# Antibody substitutions against an HPr domain-containing protein

The target was an HPr domain-containing protein: MSNNFYERTVTINDPEGIHERPSGAIALLAREYLGRVELDYEGMTVNAKNDMFVQSLGGLYEHSITVRVSPEHDKAQKTLDKLTELISSEEMTSSSTLLLTANQVLRSN

Starting antibody Fv, numbered sequentially along its heavy (H:) and light (L:) chains: VH: EVQLVQSGAEVKKPGSSVKVSCKASGYISKIQIIHWVRQAPGQGLEWIGYININYGYSKYAQKFQGRVTLTSDKSTSTAYMELSSLRSEDTAVYYCARQSNSDSAVDVWGQGTTVTVSS VL: DIQMTQSPSSLSASVGDRVTITCRASEHIDDDLSWYQQKPGKVPKLLIYNADELEEGVPSRFSGSGSGTDFTLTISSLQPEDVATYYCQHNYSSRMTFGQGTRLEIK

The predicted pose of the binder on its target:
Amino acid sequence: MSNNFYERTVTINDPEGIHERPSGAIALLAREYLGRVELDYEGMTVNAKNDMFVQSLGGLYEHSITVRVSPEHDKAQKTLDKLTELISSEEMTSSSTLLLTANQVLRSN
Amino acid sequence: EVQLVQSGAEVKKPGSSVKVSCKASGYISKIQIIHWVRQAPGQGLEWIGYININYGYSKYAQKFQGRVTLTSDKSTSTAYMELSSLRSEDTAVYYCARQSNSDSAVDVWGQGTTVTVSS
Amino acid sequence: DIQMTQSPSSLSASVGDRVTITCRASEHIDDDLSWYQQKPGKVPKLLIYNADELEEGVPSRFSGSGSGTDFTLTISSLQPEDVATYYCQHNYSSRMTFGQGTRLEIK
């Protein structure tokens, strides 16, 4: 039996929560991974690559959210690390370097 | 099994407002997100916006910004769409639709509410 | 805004035919595309999500493919009950936009 996902629960530390811009950053970063990337918040699971659905969760400051990555290989752990670092950041929009990297990966494919 | 039940048909005059309700039944969830979509006669589907019933957070399509208000009543699992300054081109069937918990799509649709705007 | 353009706008085919309907996005939307079926007088029904994943309860003759800007809905063997208008829809940005629809009829 394959145990083929990784997950980590983190606290949303941005006082403004997961609003439109952080949702876009999360989605772009999630799209770096070819496999499945999900957010689980308050019993709702959404595709983390979909910024509208991520935003719709209304993730609140100091609430917990779980990131789930269905692993393909070594990249799953790195994707999980990047996403949890972004979501737990006090200023999620300051992660513009991760956004630029994600855009360059998508463009080069 | 989830069902979305909408309020009945409305006939309105230009310049007035309409408020359509959408009650989720058979569904108990910590988070419910309801999308609103309309369809003018013989036309395609047009997204209006969504509301997170639990937190009241909403987002509107740019076309409707300033005329639409989405609200909710968490205790009754009911979403509301109010459209103001009605015009004849707002005549349409208005649907609510539930965001899937797992499919990253809208998966359950209400029966639709016909709104007719005429003098 | 990302616009979705469907082709053809209408289509007539015989029972048993293989039918393809295309949807083109004005910008790259990865696989954030869904297909809906709306039969006359009925509410829309989800068929395909994430470009190629079949919704539970949808017949296996329906399939989706594509990524980026070009997407296809295929009905491998058309049945009489497949008469409907088909819509593609994206969720890539913070918006939901539908294609203009493709009306499918049976000869």
């Amino acid at each position: 039996m394959s145990n083929n996902f990784y997950e980590r629960t983190v606290t949303i530390n941005d006082p403004e929560g997961i609003h439109e811009r952080p949702s876009g950053a999360i989605a772009l970063l999630a799209r770096e991974y070819l496999g499945r990337v999900e957010l689980d918040y308050e019993g709702m699971t959404v595709n983390a690559k979909n910024d509208m659905f991520v935003q719709s969760l209304g993730g609140l400051y100091e609430h917990s959210i779980t990131v789930r990555v269905s692993p393909e290989h070594d990249k799953a752990q790195k994707t999980l690390d990047k996403l949890t670092e972004l979501i737990s950041s006090e200023e999620m929009t300051s992660s513009s370097t991760l956004l630029l990297t994600a855009n360059q990966v998508l463009r080069s494919n | 099994e989830v069902q979305l039940v909408q309020s009945g048909a409305e006939v309105k005059k230009p310049g007035s407002s309409v408020k359509v309700s959408c009650k989720a039944s058979g569904y108990i969830s910590k988070i419910q997100i309801i999308h609103w979509v309309r369809q003018a006669p013989g036309q395609g589907l047009e997204w209006i916006g969504y509301i997170n019933i639990n937190y009241g957070y909403s987002k509107y399509a740019q076309k409707f910004q300033g005329r639409v208000t989405l609200t909710s009543d968490k205790s009754t699992s009911t979403a509301y769409m109010e459209l103001s300054s009605l015009r004849s081109e707002d005549t349409a069937v208005y649907y609510c639709a539930r965001q899937s918990n797992s499919d990253s799509a809208v998966d359950v649709w209400g029966q639709g509410t016909t709104v007719t705007v005429s003098s | 805004d990302i616009q979705m353009t469907q082709s053809p706008s209408s289509l007539s085919a015989s029972v048993g035919d293989r039918v393809t309907i295309t949807c083109r996005a004005s910008e790259h939307i990865d696989d954030d595309l869904s297909w809906y079926q709306q039969k006359p007088g009925k509410v829309p029904k989800l068929l395909i999500y994430n470009a190629d994943e079949l919704e539970e309860g949808v017949p296996s003759r329906f399939s989706g493919s594509g990524s980026g800007t070009d997407f296809t809905l295929t009905i491998s063997s058309l049945q009489p009950e497949d008469v409907a208008t088909y819509y593609c829809q994206h969720n890539y940005s913070s918006r939901m936009t539908f294609g203009q629809g493709t009306r499918l009829e049976i000869k």

All structures and binding effects described here were predicted by computer, not measured in a laboratory.

## 1. H:I31F and L:N91Y

H:I31F with L:N91Y left the antibody a far weaker predicted binder. In CDR-H1, H:Ile31 had rested against target Tyr41, Glu42 and Met44 (target residues carry no prefix), while L:Asn91 in CDR-L3 met Met52 and Phe53. The aromatic rings may have crowded these patches, but the mutant could not be placed reliably. The starting design remained the template, the best design so far.

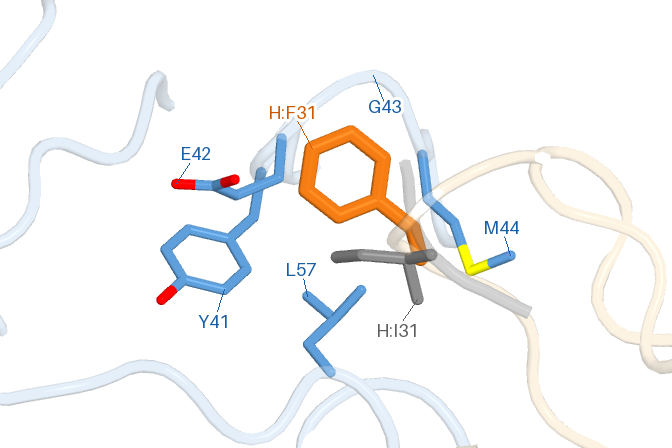
H:I31F near Tyr41, Glu42 and Met44, with the old side chain gray, the new one orange and target residues blue. These views use one predicted model apiece and draw its polar contacts as dashes; a bond that most other predictions lack is treated as absent in the text.

## 2. H:Y55D and L:S94T

With H:Y55D and L:S94T, predicted recognition was far poorer than the template's, and both were dropped. H:Tyr55 in CDR-H2 had lain against Tyr41 and Leu60 and hydrogen-bonded to Glu42; the L:Ser94 backbone had bonded to Asp51. No dependable pose emerged, but aspartate plausibly sacrificed the ring's packing while bringing negative charge toward Glu42.

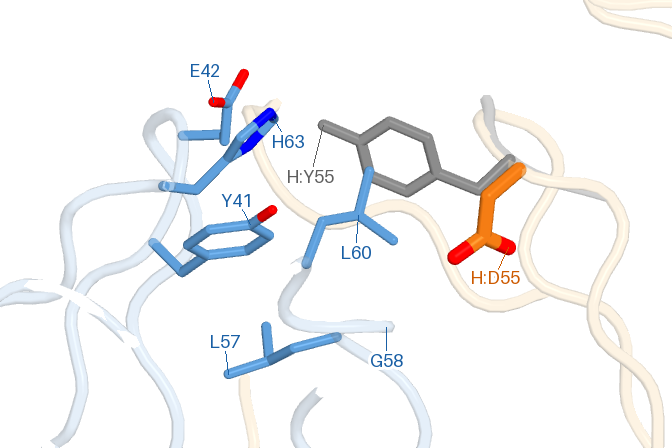
H:Y55D near Tyr41, Glu42 and Leu60.

## 3. H:N101D and H:S104Y

The H:N101D, H:S104Y mutant was predicted to bind less strongly than the template and was set aside. In CDR-H3, H:Asp101 lost the backbone hydrogen bond to Thr45. H:Tyr104 bonded to the backbone of Thr45 instead of Asn47 and touched Val46 as well as Phe53. The antibody shifted, perhaps to accommodate the ring, and H:Ile31 left Tyr41 and Glu42.

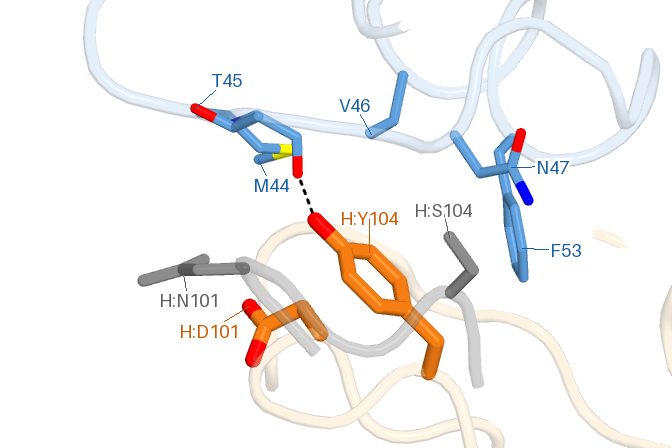
H:N101D and H:S104Y near Thr45, Val46, Asn47 and Phe53.

## 4. H:Q99N and L:N91Y

H:Q99N with L:N91Y gave about as good a predicted binder, so the template stayed. The shorter H:Asn99 kept Phe53 but lost the hydrogen bond to Ser56. In a shifted pose, L:Tyr91 traded packing against Met52 and Phe53 for a backbone hydrogen bond to Asn50. Tyrosine's tolerance here cast suspicion on H:I31F in mutant 1.

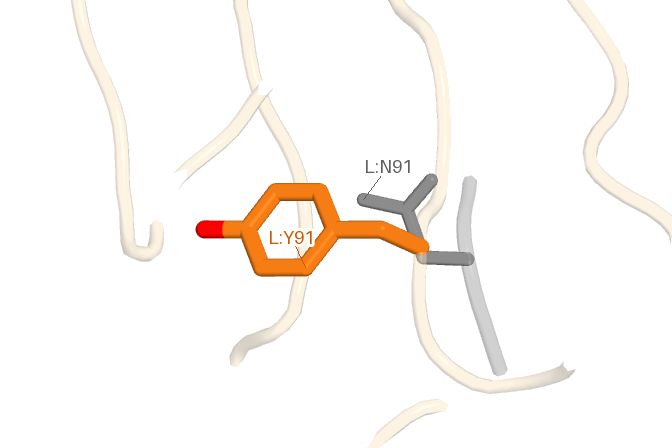
L:N91Y, with no target residue close enough to draw.

## 5. H:Y57Q and L:S94L

In the H:Y57Q, L:S94L mutant, computed recognition fell far below the template's, and neither was kept. H:Tyr57 had both packed against and hydrogen-bonded to Gln55, and glutamine may have been a poor substitute for its flat ring. Leucine could also have disturbed the L:Ser94 backbone bond to Asp51. The pose was too uncertain to tell.

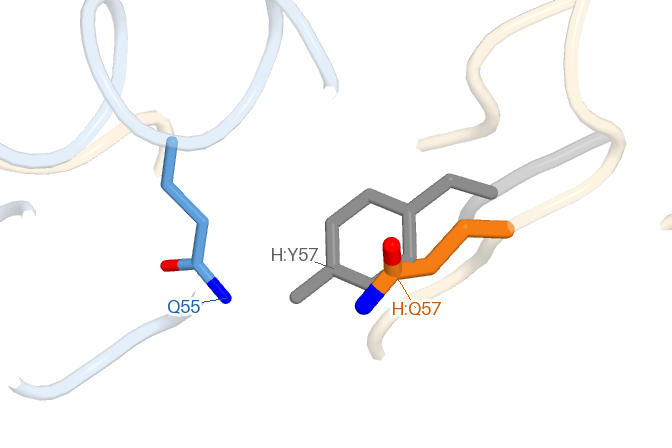
H:Y57Q near Gln55.

## 6. H:S104R and L:S93Q

Modelling suggested that H:S104R with L:S93Q bound far less strongly, so the template stood. H:Ser104 had fitted against Phe53 and the Asn47 backbone, whereas L:Ser93 only grazed Asp51 and Met52. The mutant lacked a trustworthy pose, but together with mutant 3 it hinted that H:Ser104 had little room to grow.

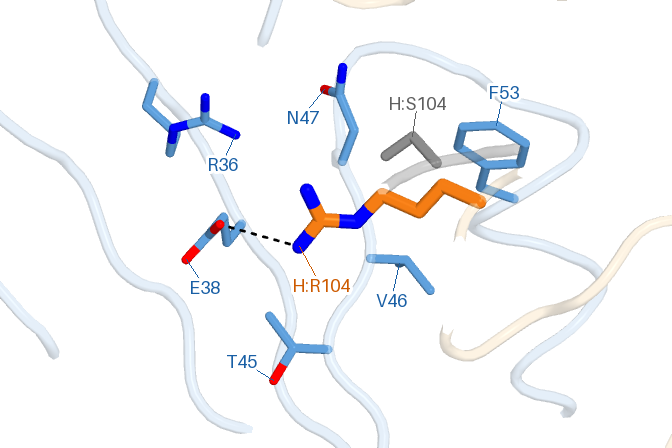
H:S104R near Val46, Asn47 and Phe53.

## 7. H:K59N and L:E53R

H:K59N with L:E53R left predicted binding about equal, and the template was retained. Replacing H:Lys59 removed a salt bridge to Glu20, while L:Arg53 in CDR-L2 put positive charge near Arg36, which the glutamate had only brushed. Both looked unfavorable, so the contacts did not explain the tolerance.

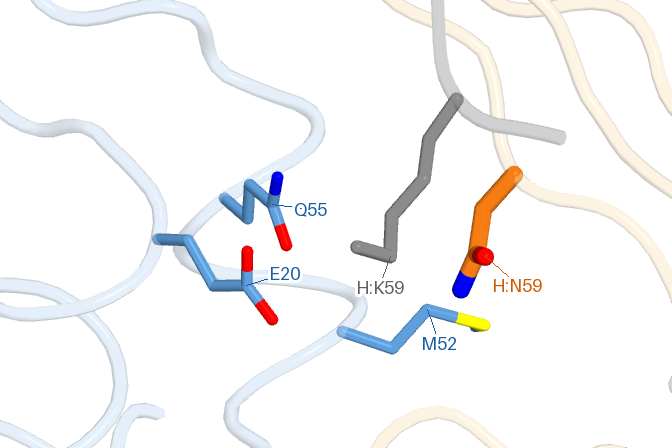
H:K59N near Glu20, Met52 and Gln55.

## 8. H:I33A and H:Y55F

With H:I33A and H:Y55F, modelled recognition was poorer than the template's, and the pair was discarded. Alanine lost the packing of H:Ile33 against Met44 and Ser56. H:Phe55, lacking a hydroxyl, lost the bond to Glu42; it also left Tyr41 and Leu60 and merely skimmed Ser56. The shifted pose gained contacts, including a salt bridge from H:Lys30 to Glu42, that apparently did not compensate.

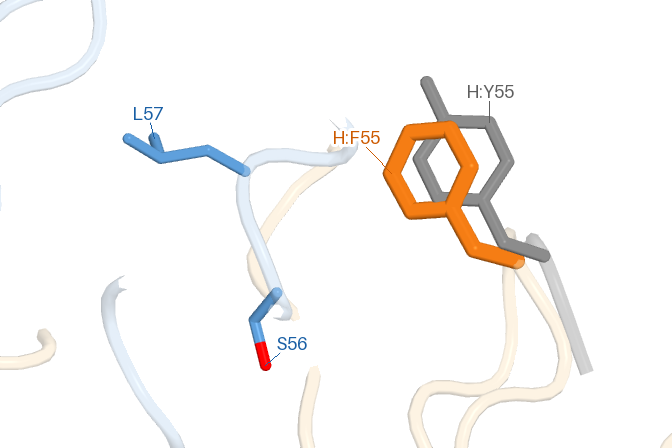
H:Y55F near Ser56 and Leu57.

## 9. L:N91R and L:S93G

The L:N91R, L:S93G mutant was expected to bind far less strongly than the template and went no further. Arginine brought a long, charged side chain where L:Asn91 had met hydrophobic Met52 and Phe53, and glycine in place of the lightly engaged L:Ser93 may have loosened CDR-L3. Without a reliable pose, neither could be singled out.

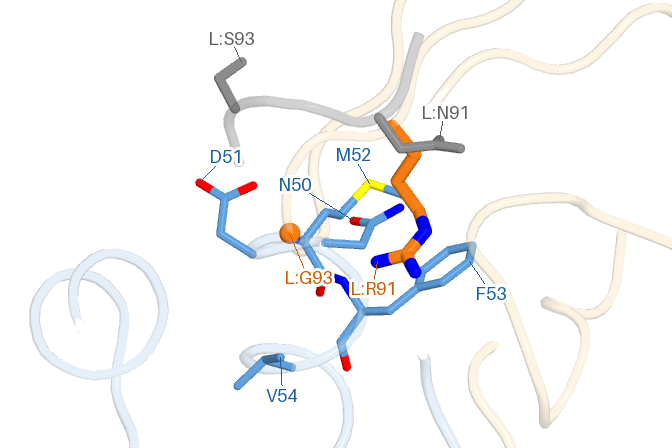
L:N91R and L:S93G near Asp51, Met52 and Phe53.

## 10. H:N52D and L:Y92V

H:N52D with L:Y92V made a far weaker predicted binder, leaving the template unchanged. H:Asn52 in CDR-H2 had hydrogen-bonded to the backbone of Ser56 and Leu57, and L:Tyr92 had leaned on Arg31. Aspartate lacks the amide's hydrogen-bond donor, a possible cause, though no convincing pose was found.

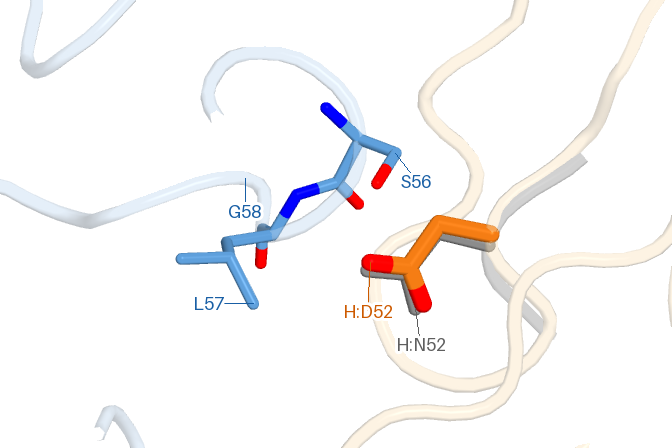
H:N52D near Ser56, Leu57 and Gly58.

## 11. H:S100Q and L:S93R

In the H:S100Q, L:S93R mutant, predicted recognition was far poorer, and the template held. H:Ser100 had made no lasting contact, and L:Ser93 only a marginal one with Asp51 and Met52. Lost contacts therefore explained little, and the new pose was uncertain. Larger side chains may have distorted the loops.

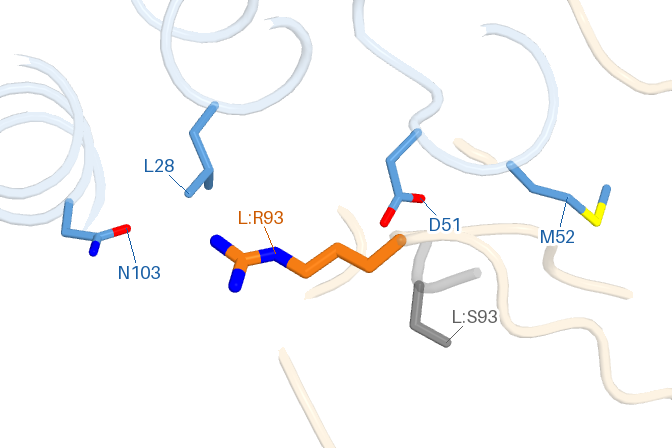
L:S93R near Leu28, Asp51 and Met52.

## 12. H:N101R and L:N50Y

The H:N101R, L:N50Y mutant was predicted to bind far more strongly and became the template. H:Arg101 kept the backbone bond to Thr45 and added a hydrogen bond to the Gly43 backbone. In CDR-L2, L:Asn50 had scarcely reached Asn47, but L:Tyr50 packed against Arg36 and Asn47 and hydrogen-bonded to Glu38. Its broad ring and polar tip seemed well suited to these polar strand residues. L:Asp32 also gained a hydrogen bond to target Asn50.

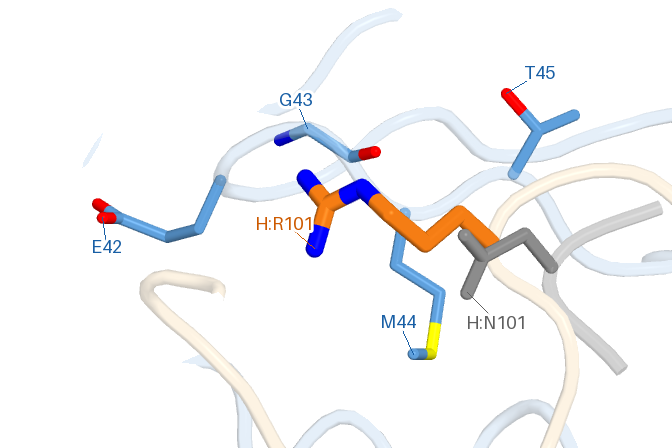
H:N101R near Gly43, Met44 and Thr45.

## 13. L:D30G and L:Y92Q

L:D30G with L:Y92Q left a far weaker predicted binder than the new template, and both were rejected. L:Asp30 in CDR-L1 had formed a salt bridge with Lys49, and L:Tyr92 had rested on Arg31. Glycine removed the charge and perhaps slackened the loop, although the mutant's placement was unresolved.

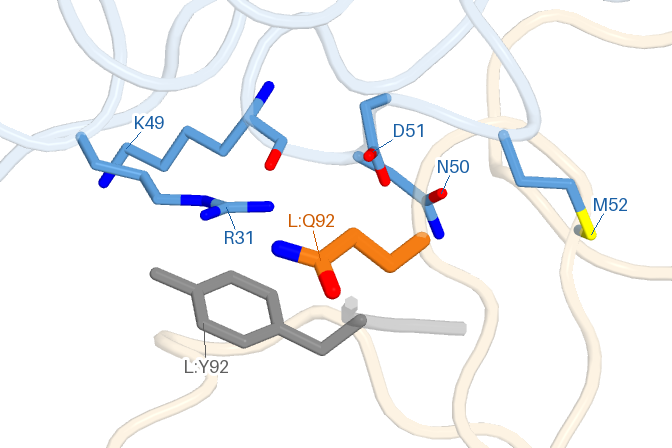
L:Y92Q near Arg31, Lys49 and Asp51.

## 14. H:D103L and L:Y92S

With H:D103L and L:Y92S, computed recognition improved, and both joined the template. Neither H:Asp103 nor H:Leu103 in CDR-H3 touched the target steadily. L:Ser92 gave up Arg31 and only brushed Asp51 and Met52, while H:His35 lost its contact with Met52. The contacts did not account for the gain; altered loop shape or charge might have contributed.

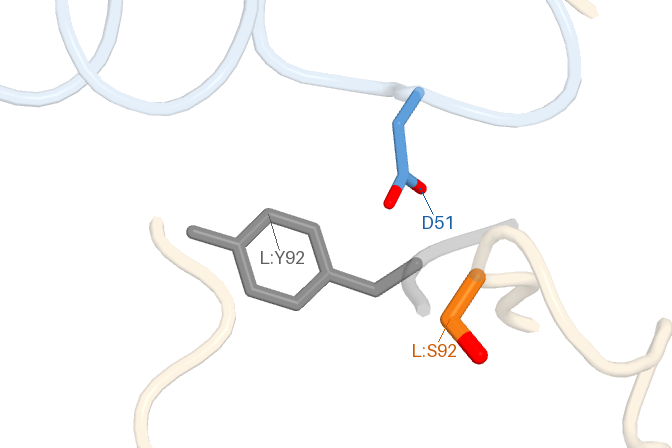
L:Y92S near Asp51.

## 15. H:I31L and H:Y55Q

In the model, H:I31L with H:Y55Q bound less strongly than the template, so neither was adopted. H:Leu31 kept Glu42 and Met44 but lost Tyr41, suggesting that isoleucine's branching fitted better. H:Gln55 preserved packing against Gly58 and Leu60 and added a bond to the Gly58 backbone. Distant losses may also have mattered: H:Ser104 stopped packing against Val46 and Asn47, and L:Asp30 lost its bridge to Lys49.

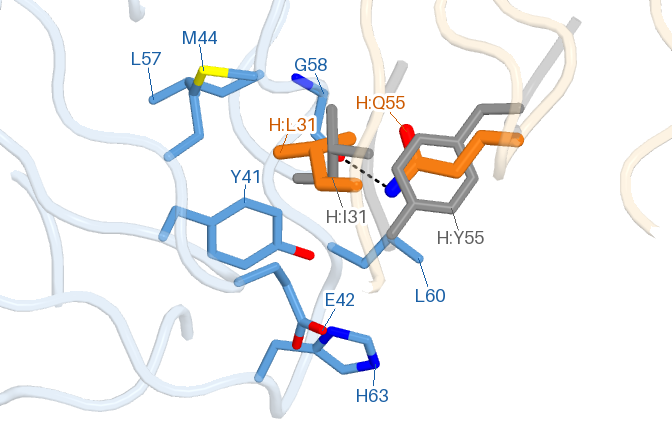
H:I31L and H:Y55Q near Tyr41, Met44, Gly58 and Leu60.

## 16. H:I31R and H:S100R

H:I31R with H:S100R produced a far weaker predicted binder, and the template stayed. H:Ile31 had covered Tyr41, Glu42 and Met44, with H:Ser100 just reaching Met44. Two long, charged side chains probably suited this partly hydrophobic patch poorly, though there was no firm pose to inspect.

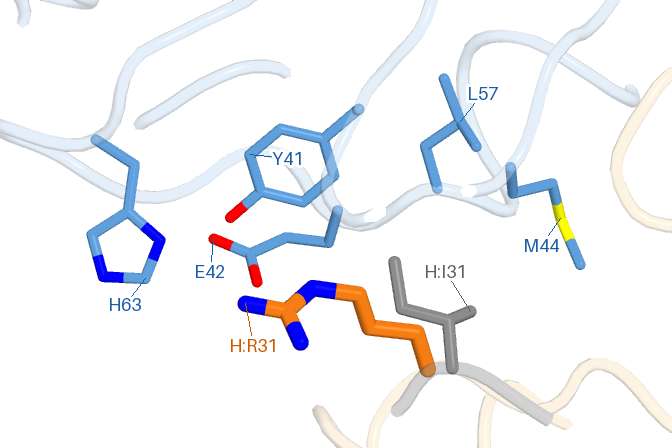
H:I31R near Tyr41, Glu42 and Met44.

## 17. H:R101N and L:R95F

With H:R101N and L:R95F, predicted recognition roughly equalled that of the template, which was kept. The restored H:Asn101 held the same backbone bond to Thr45. L:Phe95, like the arginine, hardly touched Met52, though L:Met96 gained packing there. This suggested that L:N50Y drove much of the gain in mutant 12, although it was never tested alone.

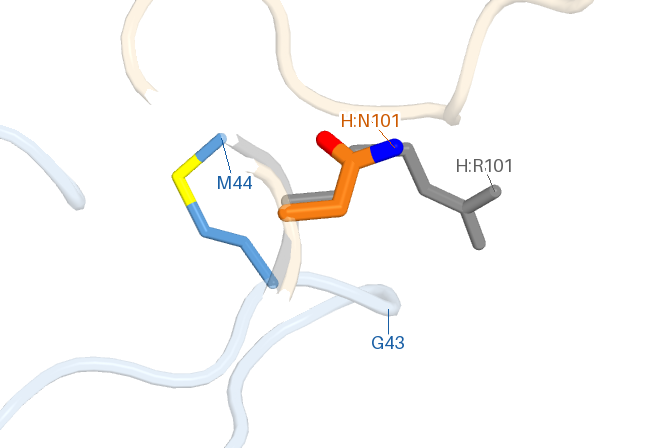
H:R101N near Gly43 and Met44.

## What this target wants from a binder

Mutant 14 was the best design, carrying H:N101R, H:D103L, L:N50Y and L:Y92S. Its interface was modelled with confidence, and it was predicted to bind far more strongly than the starting antibody.

Final sequence: VH: EVQLVQSGAEVKKPGSSVKVSCKASGYISKIQIIHWVRQAPGQGLEWIGYININYGYSKYAQKFQGRVTLTSDKSTSTAYMELSSLRSEDTAVYYCARQSRSLSAVDVWGQGTTVTVSS VL: DIQMTQSPSSLSASVGDRVTITCRASEHIDDDLSWYQQKPGKVPKLLIYYADELEEGVPSRFSGSGSGTDFTLTISSLQPEDVATYYCQHNSSSRMTFGQGTRLEIK

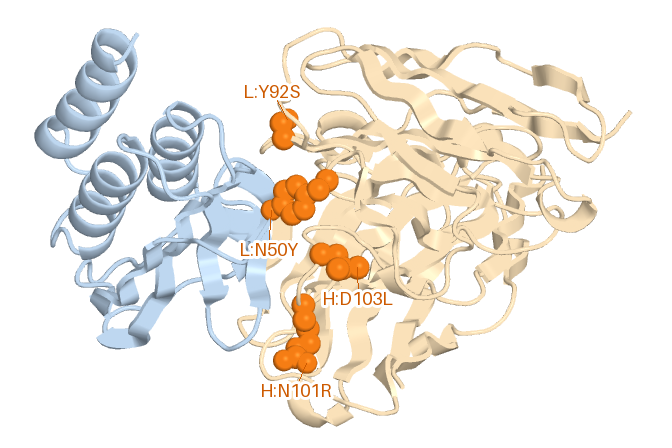
The final complex, with the target pale blue, the antibody pale orange and the substituted side chains as orange spheres.

The predictions favored hydrophobic packing on two patches. H:Ile31 and H:Ile33 covered the area around Tyr41 and Met44, while H:Trp47, H:Tyr50 and the amide-bearing L:Asn91 and H:Gln99 surrounded helical Met52 and Phe53. Nearby, the aromatic H:Tyr55 and H:Tyr57 met Leu60 and Gln55, respectively.

They also favored hydrogen bonds to the target's backbone, from a neutral amide at H:Asn52, a small polar residue at H:Ser104 and the main chain of H:Arg101, whose side chain seemed replaceable. On the light chain, the preferred design set L:Tyr50 against Arg36, Glu38 and Asn47, with acidic L:Asp30 facing Lys49, and L:Asp31 and L:Glu53 facing Arg36. The salt bridges of L:Glu53 and H:Lys59 may have been dispensable.

Because substitutions came in pairs, the cautions remained inferences. The predictions disfavored replacing H:Ile31 or H:Tyr55, enlarging H:Ser100 or H:Ser104, altering L:Ser93 or L:Ser94, and introducing aspartate at the heavy-chain contacts tested.